The target was a creatinase N-terminal domain-containing protein from Eubacteriales, possibly a single domain of it: MKYDSNRENVQIAAAWLREMGYDAWLTATRERSDPAVKAIFGSVVVGSGVYLVTKEGKAYLVANAIDVQEGRDSGVFDESRVYSGNFDEVTRQLFTDTLSGGTDEHPKLICLNYSAENPLADGMKLGLWKKLMKLLPNGCDFRPSTPLYSQLKLD

The starting binder was a nanobody: QVQLQESGGGLVQAGGSLRLSCAASEHTNLFRAMGWFRQAPGKEREFVAAIDNVFDDIYYADSVKGRFTISRDNAKRTQYLQMSSLKPEDTAVYYCAAIRRRGPPRVAEKYRYWGQGTQVTVSS

The predicted pose of the binder on its target:
């Protein structure tokens, strides 16, 4: 009911990832920096947040203890990981658990929210991207998520 | 196993147009970059054009800029090279190539996958 369209967005994204041959869609925010996140996922982490969707249709949230509860109650995320002063450590562990095993010849292809064409799909801050790159396992490469946004329910 | 297959080569008069196609065994967005190289008799292989799939940047050699257009259709697993205003010096074997790993898209030595080549001959 309340979060139906947000749960649908996870499945829309996963299906799109499989169609494109991509492995995951990685959204990250700080201070609500991505304007579409609440419409997409039904909630937003005020502090630093990570919203990961895999091609298998699993959705993961990384949030602080205060912000995590709405995400847990929504049913949008299959797993929510909580940090308290250890955002990097919690996030690195999620990335290791979900995005490991890529190589130079067969990288894990991770979609990020950057777009020269669609400001709504351009919410990944450069500083966050650089930080997340240091937390990702070896063997990842990146693609823009721009084409996905035409299929998402943003009402 | 990645496979690339060129088509569309042939003989054309100077000033004419030709479109090359490169069919890939997988979706073209899975490569870091795909592009075209060419080799004329007695010359080294040279870069022609490429698309980088991270930022969708398009690269052209100076010698073809404004005359050639590279494009792709991911649904058809195909990359195209539209060649216009052809000159006799464009005569060469044209190779489709792809790189999966990080590397500069203009550098032939970074490309791991190559097609068989297609001959383009431009008569005066």
């Amino acid at each position: 009911m309340k979060y139906d369209s947000n749960r649908e967005n996870v499945q829309i994204a996963a299906a799109w990832l499989r169609e494109m041959g991509y492995d995951a869609w990685l959204t990250a925010t700080r201070e609500r920096s991505d304007p579409a996140v609440k419409a997409i996922f039904g909630s937003v982490v005020v502090g630093s947040g990570v919203y990961l969707v895999t091609k298998e249709g699993k959705a993961y949230l990384v949030a602080n203890a205060i912000d995590v509860q709405e995400g847990r109650d929504s049913g949008v995320f299959d797993e929510s990981r909580v940090y308290s002063g250890n955002f990097d450590e919690v996030t690195r562990q999620l990335f290791t658990d979900t995005l490991s095993g890529g190589t130079d010849e067969h990288p894990k292809l991770i979609c990020l929210n950057y777009s020269a064409e669609n400001p709504l799909a351009d919410g990944m801050k450069l500083g966050l991207w650089k930080k997340l790159m240091k937390l990702l396992p070896n063997g990842c490469d990146f693609r823009p998520s721009t084409p996905l946004y035409s299929q998402l329910k943003l009402d | 196993q990645v496979q690339l297959q060129e088509s569309g080569g042939g003989l054309v008069q100077a000033g004419g147009s030709l479109r090359l196609s490169c069919a890939a065994s997988e979706h073209t967005n899975l490569f870091r970059a795909m592009g075209w190289f060419r080799q004329a008799p007695g010359k080294e292989r040279e870069f022609v054009a490429a698309i980088d799939n991270v930022f969708d940047d398009i690269y052209y050699a100076d010698s073809v800029k404004g005359r050639f257009t590279i494009s792709r259709d991911n649904a058809k697993r195909t990359q195209y090279l539209q060649m216009s205003s052809l000159k006799p010096e464009d005569t060469a074997v044209y190779y489709c190539a792809a790189i999966r790993r990080r590397g500069p898209p203009r550098v032939a030595e970074k490309y791991r996958y190559w097609g068989q080549g297609t001959q383009v001959t431009v008569s005066s």

Residues are numbered sequentially along each chain, not by an antibody scheme. On the target, the site took in a strand from Cys140 to Pro144, a helix end and loop from Glu19 to Tyr22, and an acidic loop carrying Asp104, Glu105 and Pro107, along with Leu109, Tyr114 and Trp129. Every structure and every change in binding described here was computed, not measured.

## Round 1: positions 29 and 54

The first round put aspartate in place of Asn29 in CDR1 and threonine in place of Val54 in CDR2. Asn29 had hydrogen-bonded to the target's Met20 backbone and to Tyr22, against which it also lay, while its own backbone bonded to Arg143. Val54's backbone had bonded to the target's Tyr114.

The pair was predicted to impair binding, and no reliable bound structure emerged. Aspartate cannot donate a side-chain hydrogen bond to a backbone carbonyl, which may have mattered, though either swap could have been responsible.

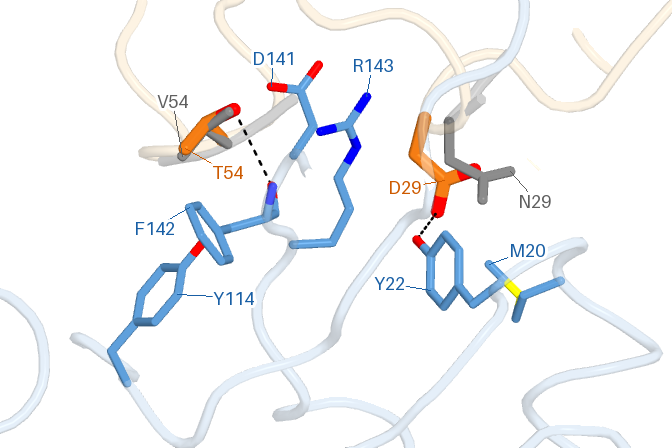
Aspartate 29 and threonine 54 near the target's Met20, Tyr22, Tyr114 and Arg143, with old side chains gray, new ones orange and target residues blue. In every panel, a dashed line is a polar contact in that particular model; a bond that most other predictions lack is treated as absent in the text.

## Round 2: position 29

Next came isoleucine in place of Asn29, the binder's link to the target's Met20 and Tyr22. This was predicted to be highly damaging, and the model could not place the binder with any certainty. A branched hydrocarbon offers no side-chain hydrogen bonds, so greasiness was probably a poor trade for polarity here.

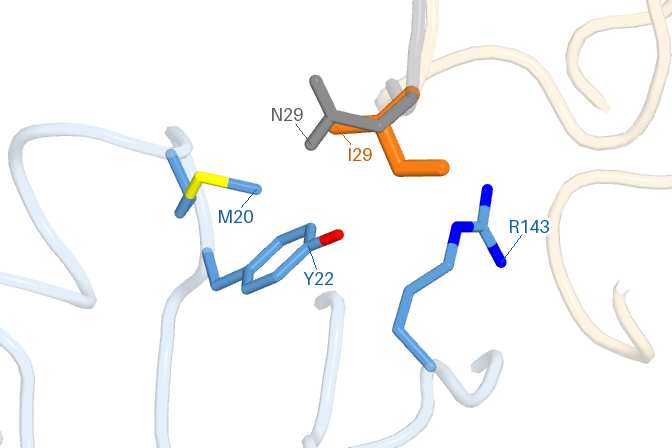
Isoleucine in place of Asn29, overlaid on the earlier pose beside the target's Met20, Tyr22 and Arg143.

## Round 3: position 30

Phenylalanine went in place of Leu30, a CDR1 residue that had rested against the target's Gly21 and Tyr22 and bonded through its backbone to Arg143. The variant was predicted to bind far more weakly, with no settled docking. The rigid ring may have been too bulky to let the loop lie close to the target's strand.

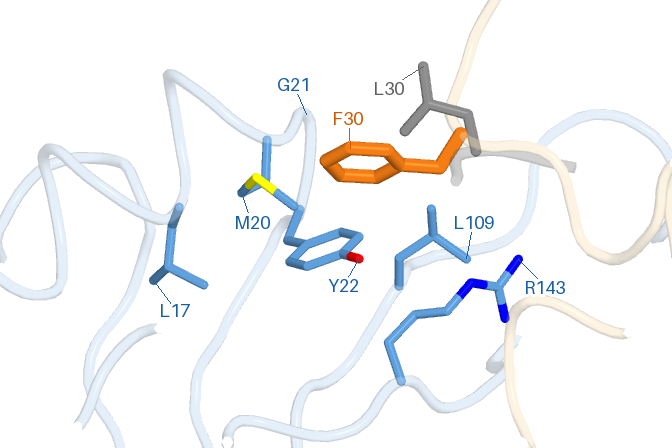
Phenylalanine in place of Leu30, overlaid on the earlier pose near the target's Gly21, Tyr22, Leu109 and Arg143.

## Round 4: positions 100 and 112

In CDR3, this round tried phenylalanine in place of Arg100 and histidine in place of Arg112. Both arginines had leaned on the target's Glu105, and Arg100 had also touched Pro107 and bonded to the Glu105 backbone.

The predicted effect was strongly deleterious, and the complex was left undefined. Removing positive charge opposite an acidic loop was a plausible cause.

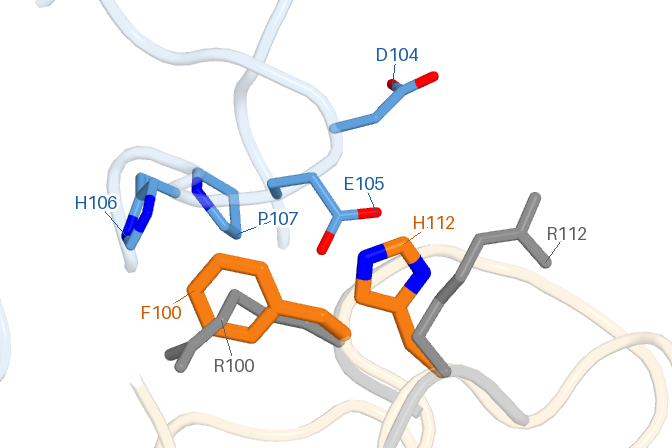
Phenylalanine 100 and histidine 112, overlaid on the earlier pose by the target's Asp104, Glu105 and Pro107.

## Round 5: positions 29 and 112

Methionine in place of Asn29 came with lysine in place of Arg112. The old residues had met the target at Met20, Tyr22 and Arg143, and at Glu105, respectively. Together the swaps were predicted to impair binding severely, and they gave no trustworthy structure. Lysine kept the charge, so suspicion fell on methionine, which was nonpolar like the earlier isoleucine.

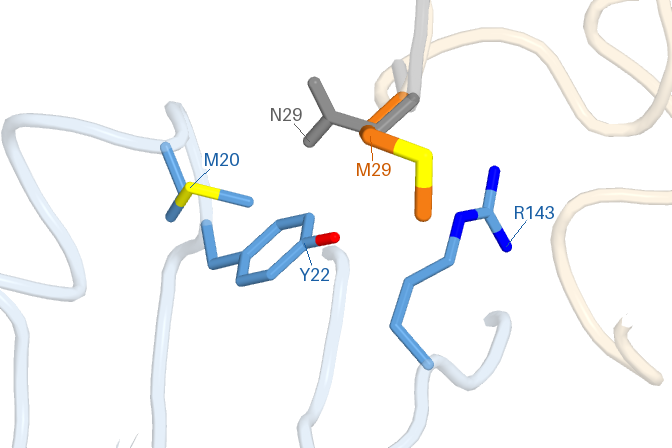
Methionine in place of Asn29, overlaid on the earlier pose with the target's Met20, Tyr22 and Arg143.

## Round 6: positions 31 and 54

The swaps were tryptophan in place of Phe31 and leucine in place of Val54. The old residues had bonded through their backbones, to the target's Arg143 and Tyr114 respectively. The design was predicted to bind more weakly, and its position on the target was uncertain. Larger side chains may have displaced those backbones, but the contacts offered no direct explanation.

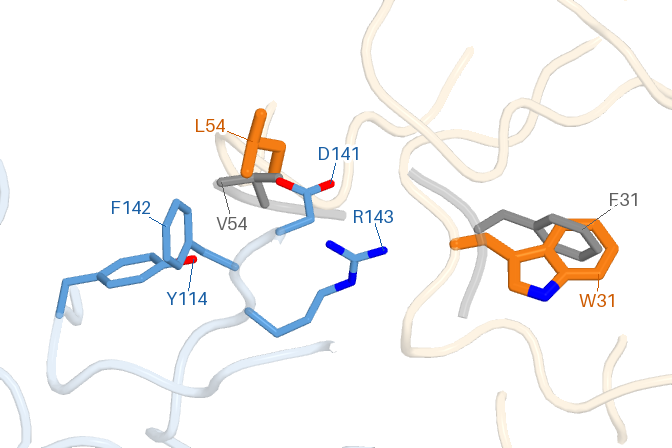
Tryptophan 31 and leucine 54, overlaid on the earlier pose near the target's Tyr114 and Asp141 to Arg143.

## Round 7: positions 30 and 31

Here phenylalanine stood in place of Leu30 and methionine in place of Phe31. Both old residues had made backbone bonds to the target's Arg143, with Leu30 also touching Gly21 and Tyr22. The combination was predicted to be very damaging and yielded no dependable complex. Phenylalanine 30 had done as poorly alone, so little could be learned about the methionine.

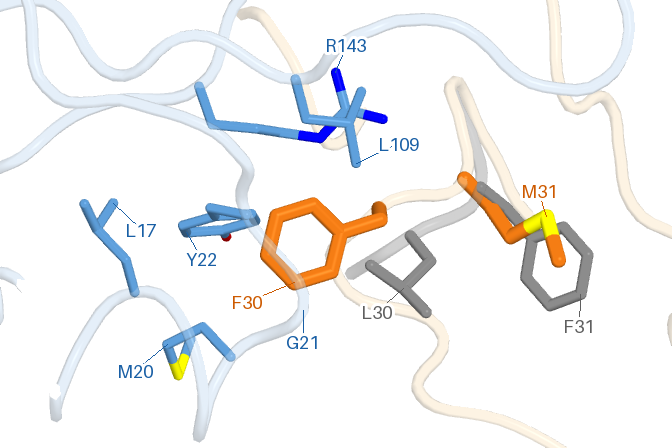
Phenylalanine 30 and methionine 31, overlaid on the earlier pose by the target's Gly21, Tyr22 and Arg143.

## Round 8: positions 34 and 110

Threonine went in place of Met34 in CDR1, and glutamate in place of Lys110 in CDR3. Neither old residue had been in steady contact with the target. The swaps were predicted to be strongly deleterious, and no clear binding mode was found. Contacts could not explain this, though altered loop support or added negative charge might.

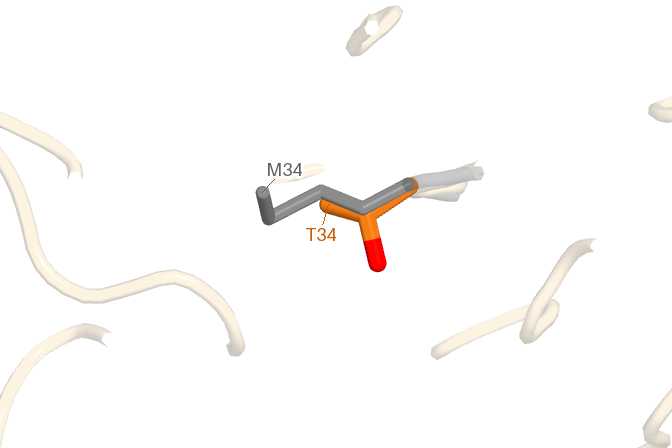
Threonine in place of Met34, overlaid on the earlier pose, with no target residue near enough to draw.

## Round 9: position 29

This round put histidine in place of Asn29, which had hydrogen-bonded to the target's Met20, Tyr22 and Arg143. The swap was predicted to improve binding, and the variant became the running best.

His29 kept the bond to the Met20 backbone and its own backbone bond to Arg143. It gave up the hydrogen bond to Tyr22, but now lay against both Met20 and Tyr22. The likely advantage was that an imidazole ring supplies a hydrogen-bond donor and a flat packing surface at once.

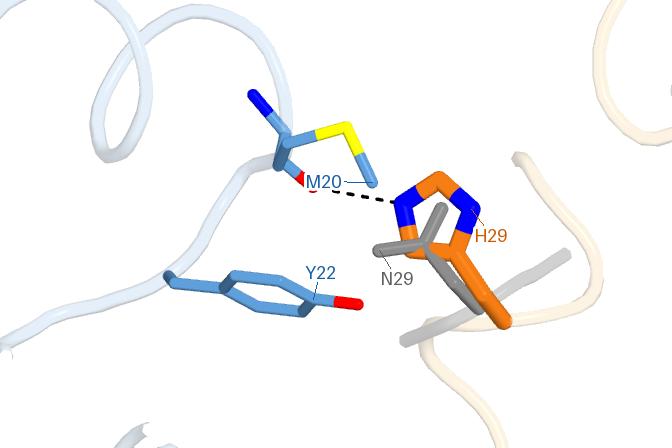
Histidine in place of Asn29 beside the target's Met20 and Tyr22.

## Round 10: positions 30 and 32

On the His29 design, phenylalanine in place of Leu30 was paired with glutamate in place of Arg32, also in CDR1. Leu30 had contacted the target's Gly21, Tyr22 and Arg143, and Arg32 had formed a salt bridge with Asp141.

Binding was predicted to be much weaker, with no credible docking. Glutamate would be expected to repel Asp141, but the phenylalanine could have accounted for the loss by itself.

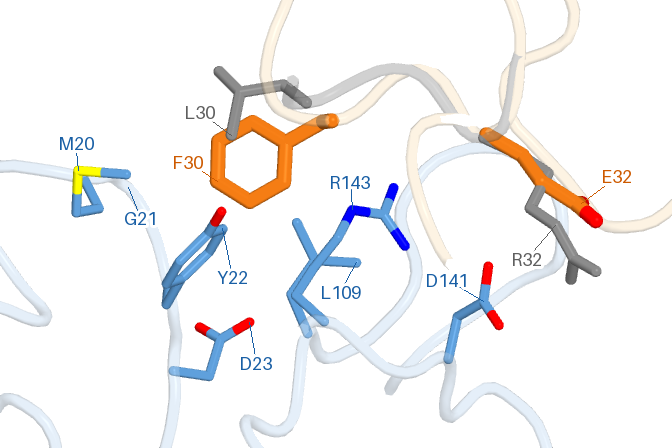
Phenylalanine 30 and glutamate 32, overlaid on the earlier pose near the target's Tyr22, Asp141 and Arg143.

## Round 11: positions 55 and 101

Tyrosine went in place of both Phe55 in CDR2 and Arg101 in CDR3. Phe55 had nestled against the target's Tyr114 and Trp129, while Arg101 had only grazed Asp104. This was predicted to impair binding greatly, and the arrangement of the chains was unresolved. A hydroxyl in the aromatic patch or a lost charge near the acidic loop could each have been costly.

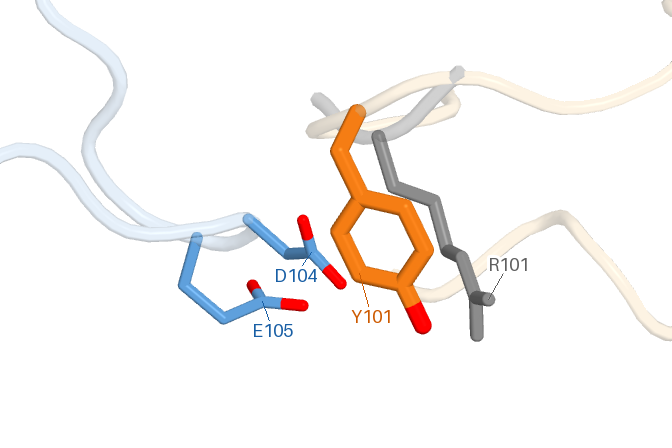
Tyrosine in place of Arg101, overlaid on the earlier pose by the target's Asp104 and Glu105.

## Round 12: positions 100 and 112

Lysine was then tried in place of both Arg100 and Arg112. The first had lain against the target's Glu105 and bonded to its backbone, and the second had formed a salt bridge with it. The change was predicted to be neutral, and the running best stayed as it was.

Lys112 kept the salt bridge, while Lys100 only brushed the acidic loop. The binder's Arg101 gained a salt bridge to the target's Asp141, but its Asn53 lost touch with Arg143, and its Phe55 with Tyr114 and Trp129. Compared with round 4, this suggested that charge mattered more here than the exact side chain.

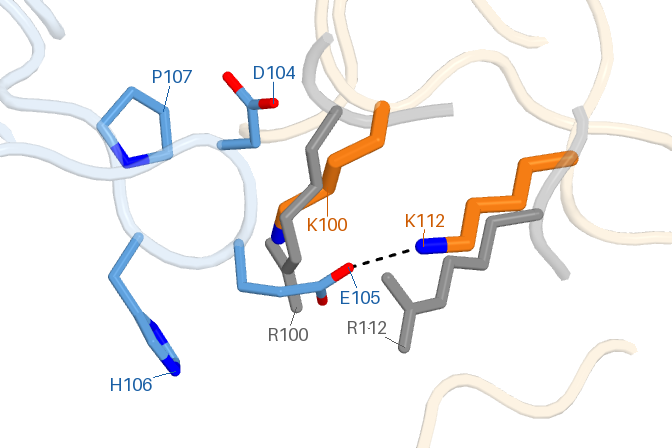
Lysines in place of Arg100 and Arg112, facing the target's Asp104, Glu105 and Pro107.

## Round 13: positions 29 and 102

Asparagine returned in place of His29, along with glutamine in place of Arg102 in CDR3. His29 had engaged the target's Met20, Tyr22 and Arg143, and Arg102 had lightly touched Asp141. The pair was predicted to be deleterious.

Asn29 held the target's Tyr22 and Arg143 but not Met20, and Gln102 made no lasting contact. This fitted the preference for histidine in round 9, although the lost charge may have contributed.

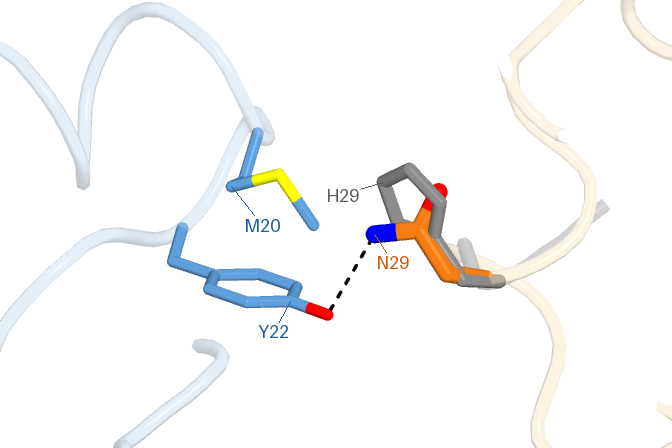
Asparagine in place of His29 next to the target's Met20 and Tyr22.

## Round 14: positions 32 and 58

Histidine in place of Arg32 came with threonine in place of Ile58 in CDR2. Arg32 had been salt-bridged to the target's Asp141, and Ile58 had made no steady contact. The variant was predicted to bind more tightly, and both swaps entered the running best.

His32 hydrogen-bonded to Asp141 and lay against it, and the binder's Arg102 now settled against that aspartate too. The salt bridge was apparently dispensable, perhaps because a compact donor left room for CDR3. Thr58 stayed off the target, but an indirect contribution could not be excluded.

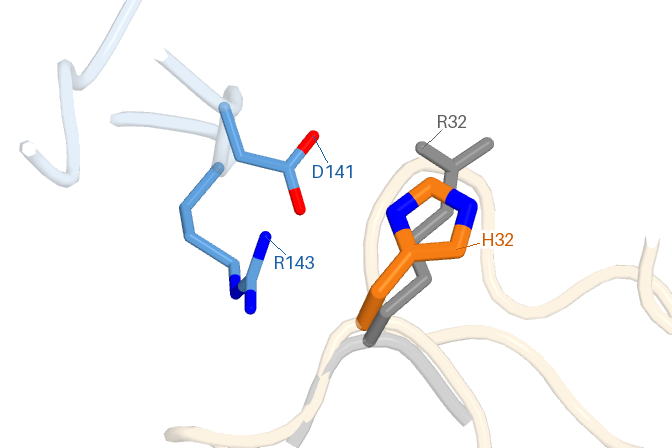
Histidine in place of Arg32 with the target's Asp141 and Arg143.

## Round 15: positions 30 and 99

Threonine went in place of Leu30, and arginine in place of Ile99 in CDR3. Leu30 had rested on the target's Gly21 and Tyr22 and made a backbone bond to Arg143, whereas Ile99 had no regular partner. The swaps were predicted to be advantageous, and both were carried forward.

Thr30 kept the backbone bond and now touched the target's Leu109 instead. Arg99 made no steady contact, but the binder's Arg101 came to rest on the target's Glu105. A smaller residue at 30 may have eased the fit, or extra positive charge may have drawn CDR3 toward the acidic loop.

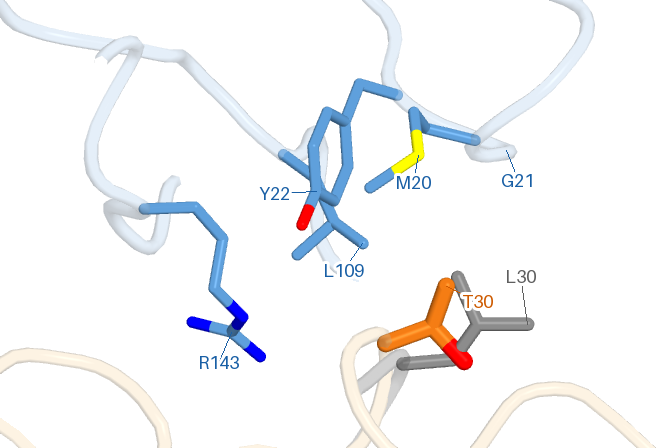
Threonine in place of Leu30 among the target's Gly21, Tyr22, Leu109 and Arg143.

## Round 16: positions 29 and 54

This round used aspartate in place of His29, which had contacted the target's Met20, Tyr22 and Arg143, and threonine in place of Val54, whose backbone had bonded to Tyr114. The predicted effect was severely damaging.

Asp29 held Tyr22 and Arg143 but lost Met20, and the binder's Arg101 slipped off the target's Glu105. Thr54 kept the Tyr114 bond and added another to the target's Phe142 backbone. Losing Met20 seemed the likelier cause, although these swaps were never tested apart.

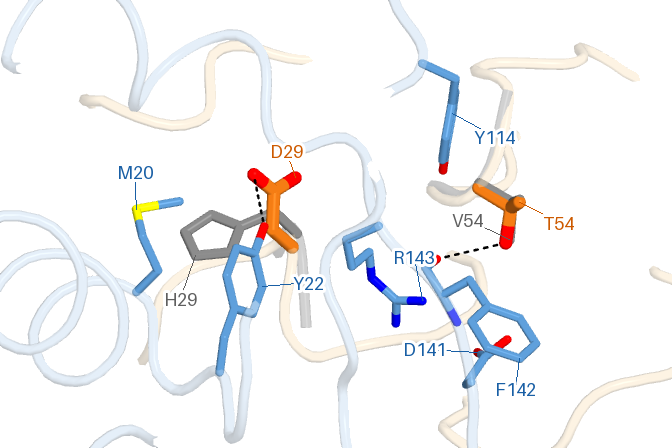
Aspartate 29 and threonine 54 near the target's Met20, Tyr22, Tyr114 and Phe142.

## Round 17: position 29

Methionine was tried alone in place of His29, whose ring had lain against the target's Met20 and Tyr22 and bonded to the Met20 backbone. It was predicted to bind far more weakly, and no convincing complex formed. As with isoleucine, a nonpolar side chain apparently could not stand in for a hydrogen-bond donor.

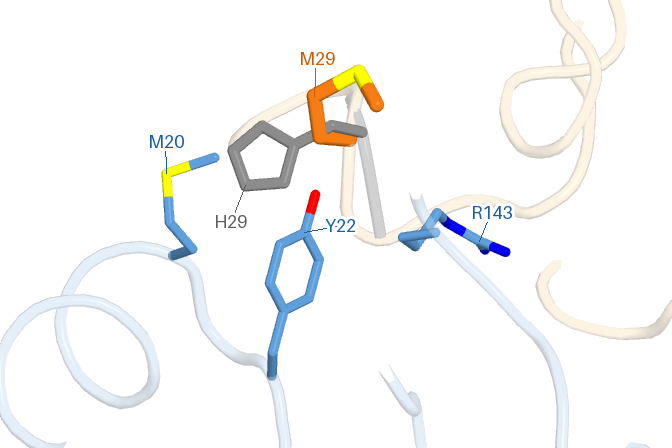
Methionine in place of His29, overlaid on the earlier pose beside the target's Met20, Tyr22 and Arg143.

## Round 18: position 112

Asparagine went in place of Arg112, which had lain against the target's Glu105 and formed a salt bridge with it. The swap was predicted to impair binding. Asn112 still hydrogen-bonded to Glu105, but the salt bridge was gone and the binder's Arg101 lost its hold on that glutamate. Since lysine had been tolerated in round 12, a long, positive side chain seemed to be what counted.

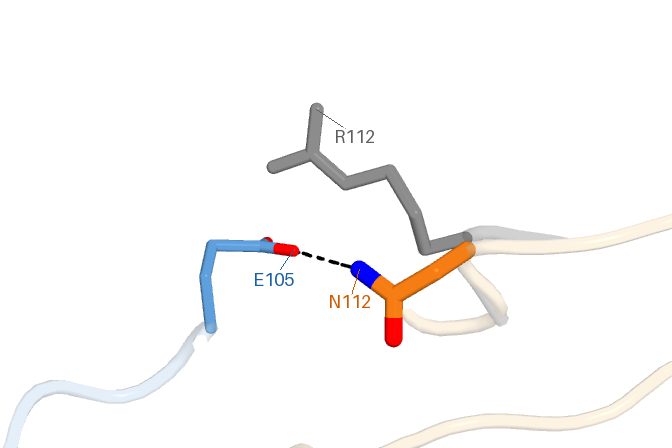
Asparagine in place of Arg112 opposite the target's Glu105.

## The resulting design

The best design overall came from round 15 and carried His29, Thr30, His32, Thr58 and Arg99. It was predicted to bind far more tightly than the starting nanobody, and its interface was modelled with confidence.

Its sequence was: QVQLQESGGGLVQAGGSLRLSCAASEHTHTFHAMGWFRQAPGKEREFVAAIDNVFDDTYYADSVKGRFTISRDNAKRTQYLQMSSLKPEDTAVYYCAARRRRGPPRVAEKYRYWGQGTQVTVSS

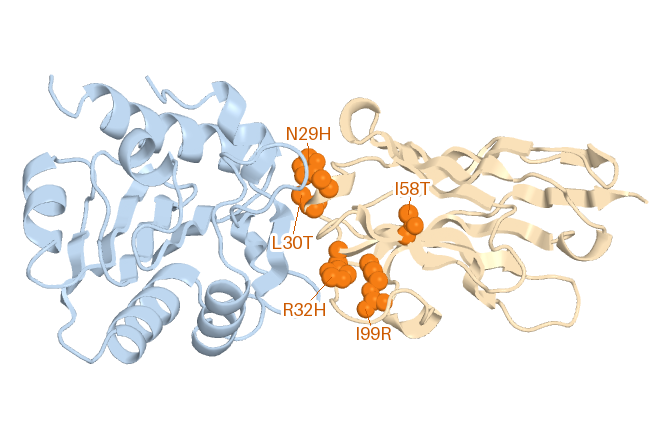
The whole final complex, with the target pale blue, the binder pale orange and the side chains that differ from the start as orange spheres.

## What this target wanted

The predictions favored a CDR1 whose backbone, at positions 29 to 31, bonded to the target's Arg143. The clearest side-chain preference was at binder position 29, where histidine both bonded to the target's Met20 backbone and lay against Met20 and Tyr22. Small threonine at 30, touching the target's Leu109, and histidine at 32, bonding to its Asp141, were also favored, though each arrived with a second swap.

In CDR3, the predictions favored positive charge, with Arg100, Arg101 and Arg112 facing the target's acidic loop at Asp104 and Glu105, and Arg102 beside its Cys140 and Asp141. Lysines at 100 and 112 were tolerated without gain. In CDR2, the best design kept Asn53 against the target's Arg143, the Val54 backbone bonded to its Tyr114, and aromatic Phe55 against its Tyr114 and Trp129.

The plainest things to avoid were isoleucine or methionine at 29, bulky phenylalanine at 30, and short, neutral asparagine at 112. On the weaker evidence of paired swaps, the predictions also disfavored acidic residues at 29, 32 and 110, and any loss of positive charge from 100 to 102.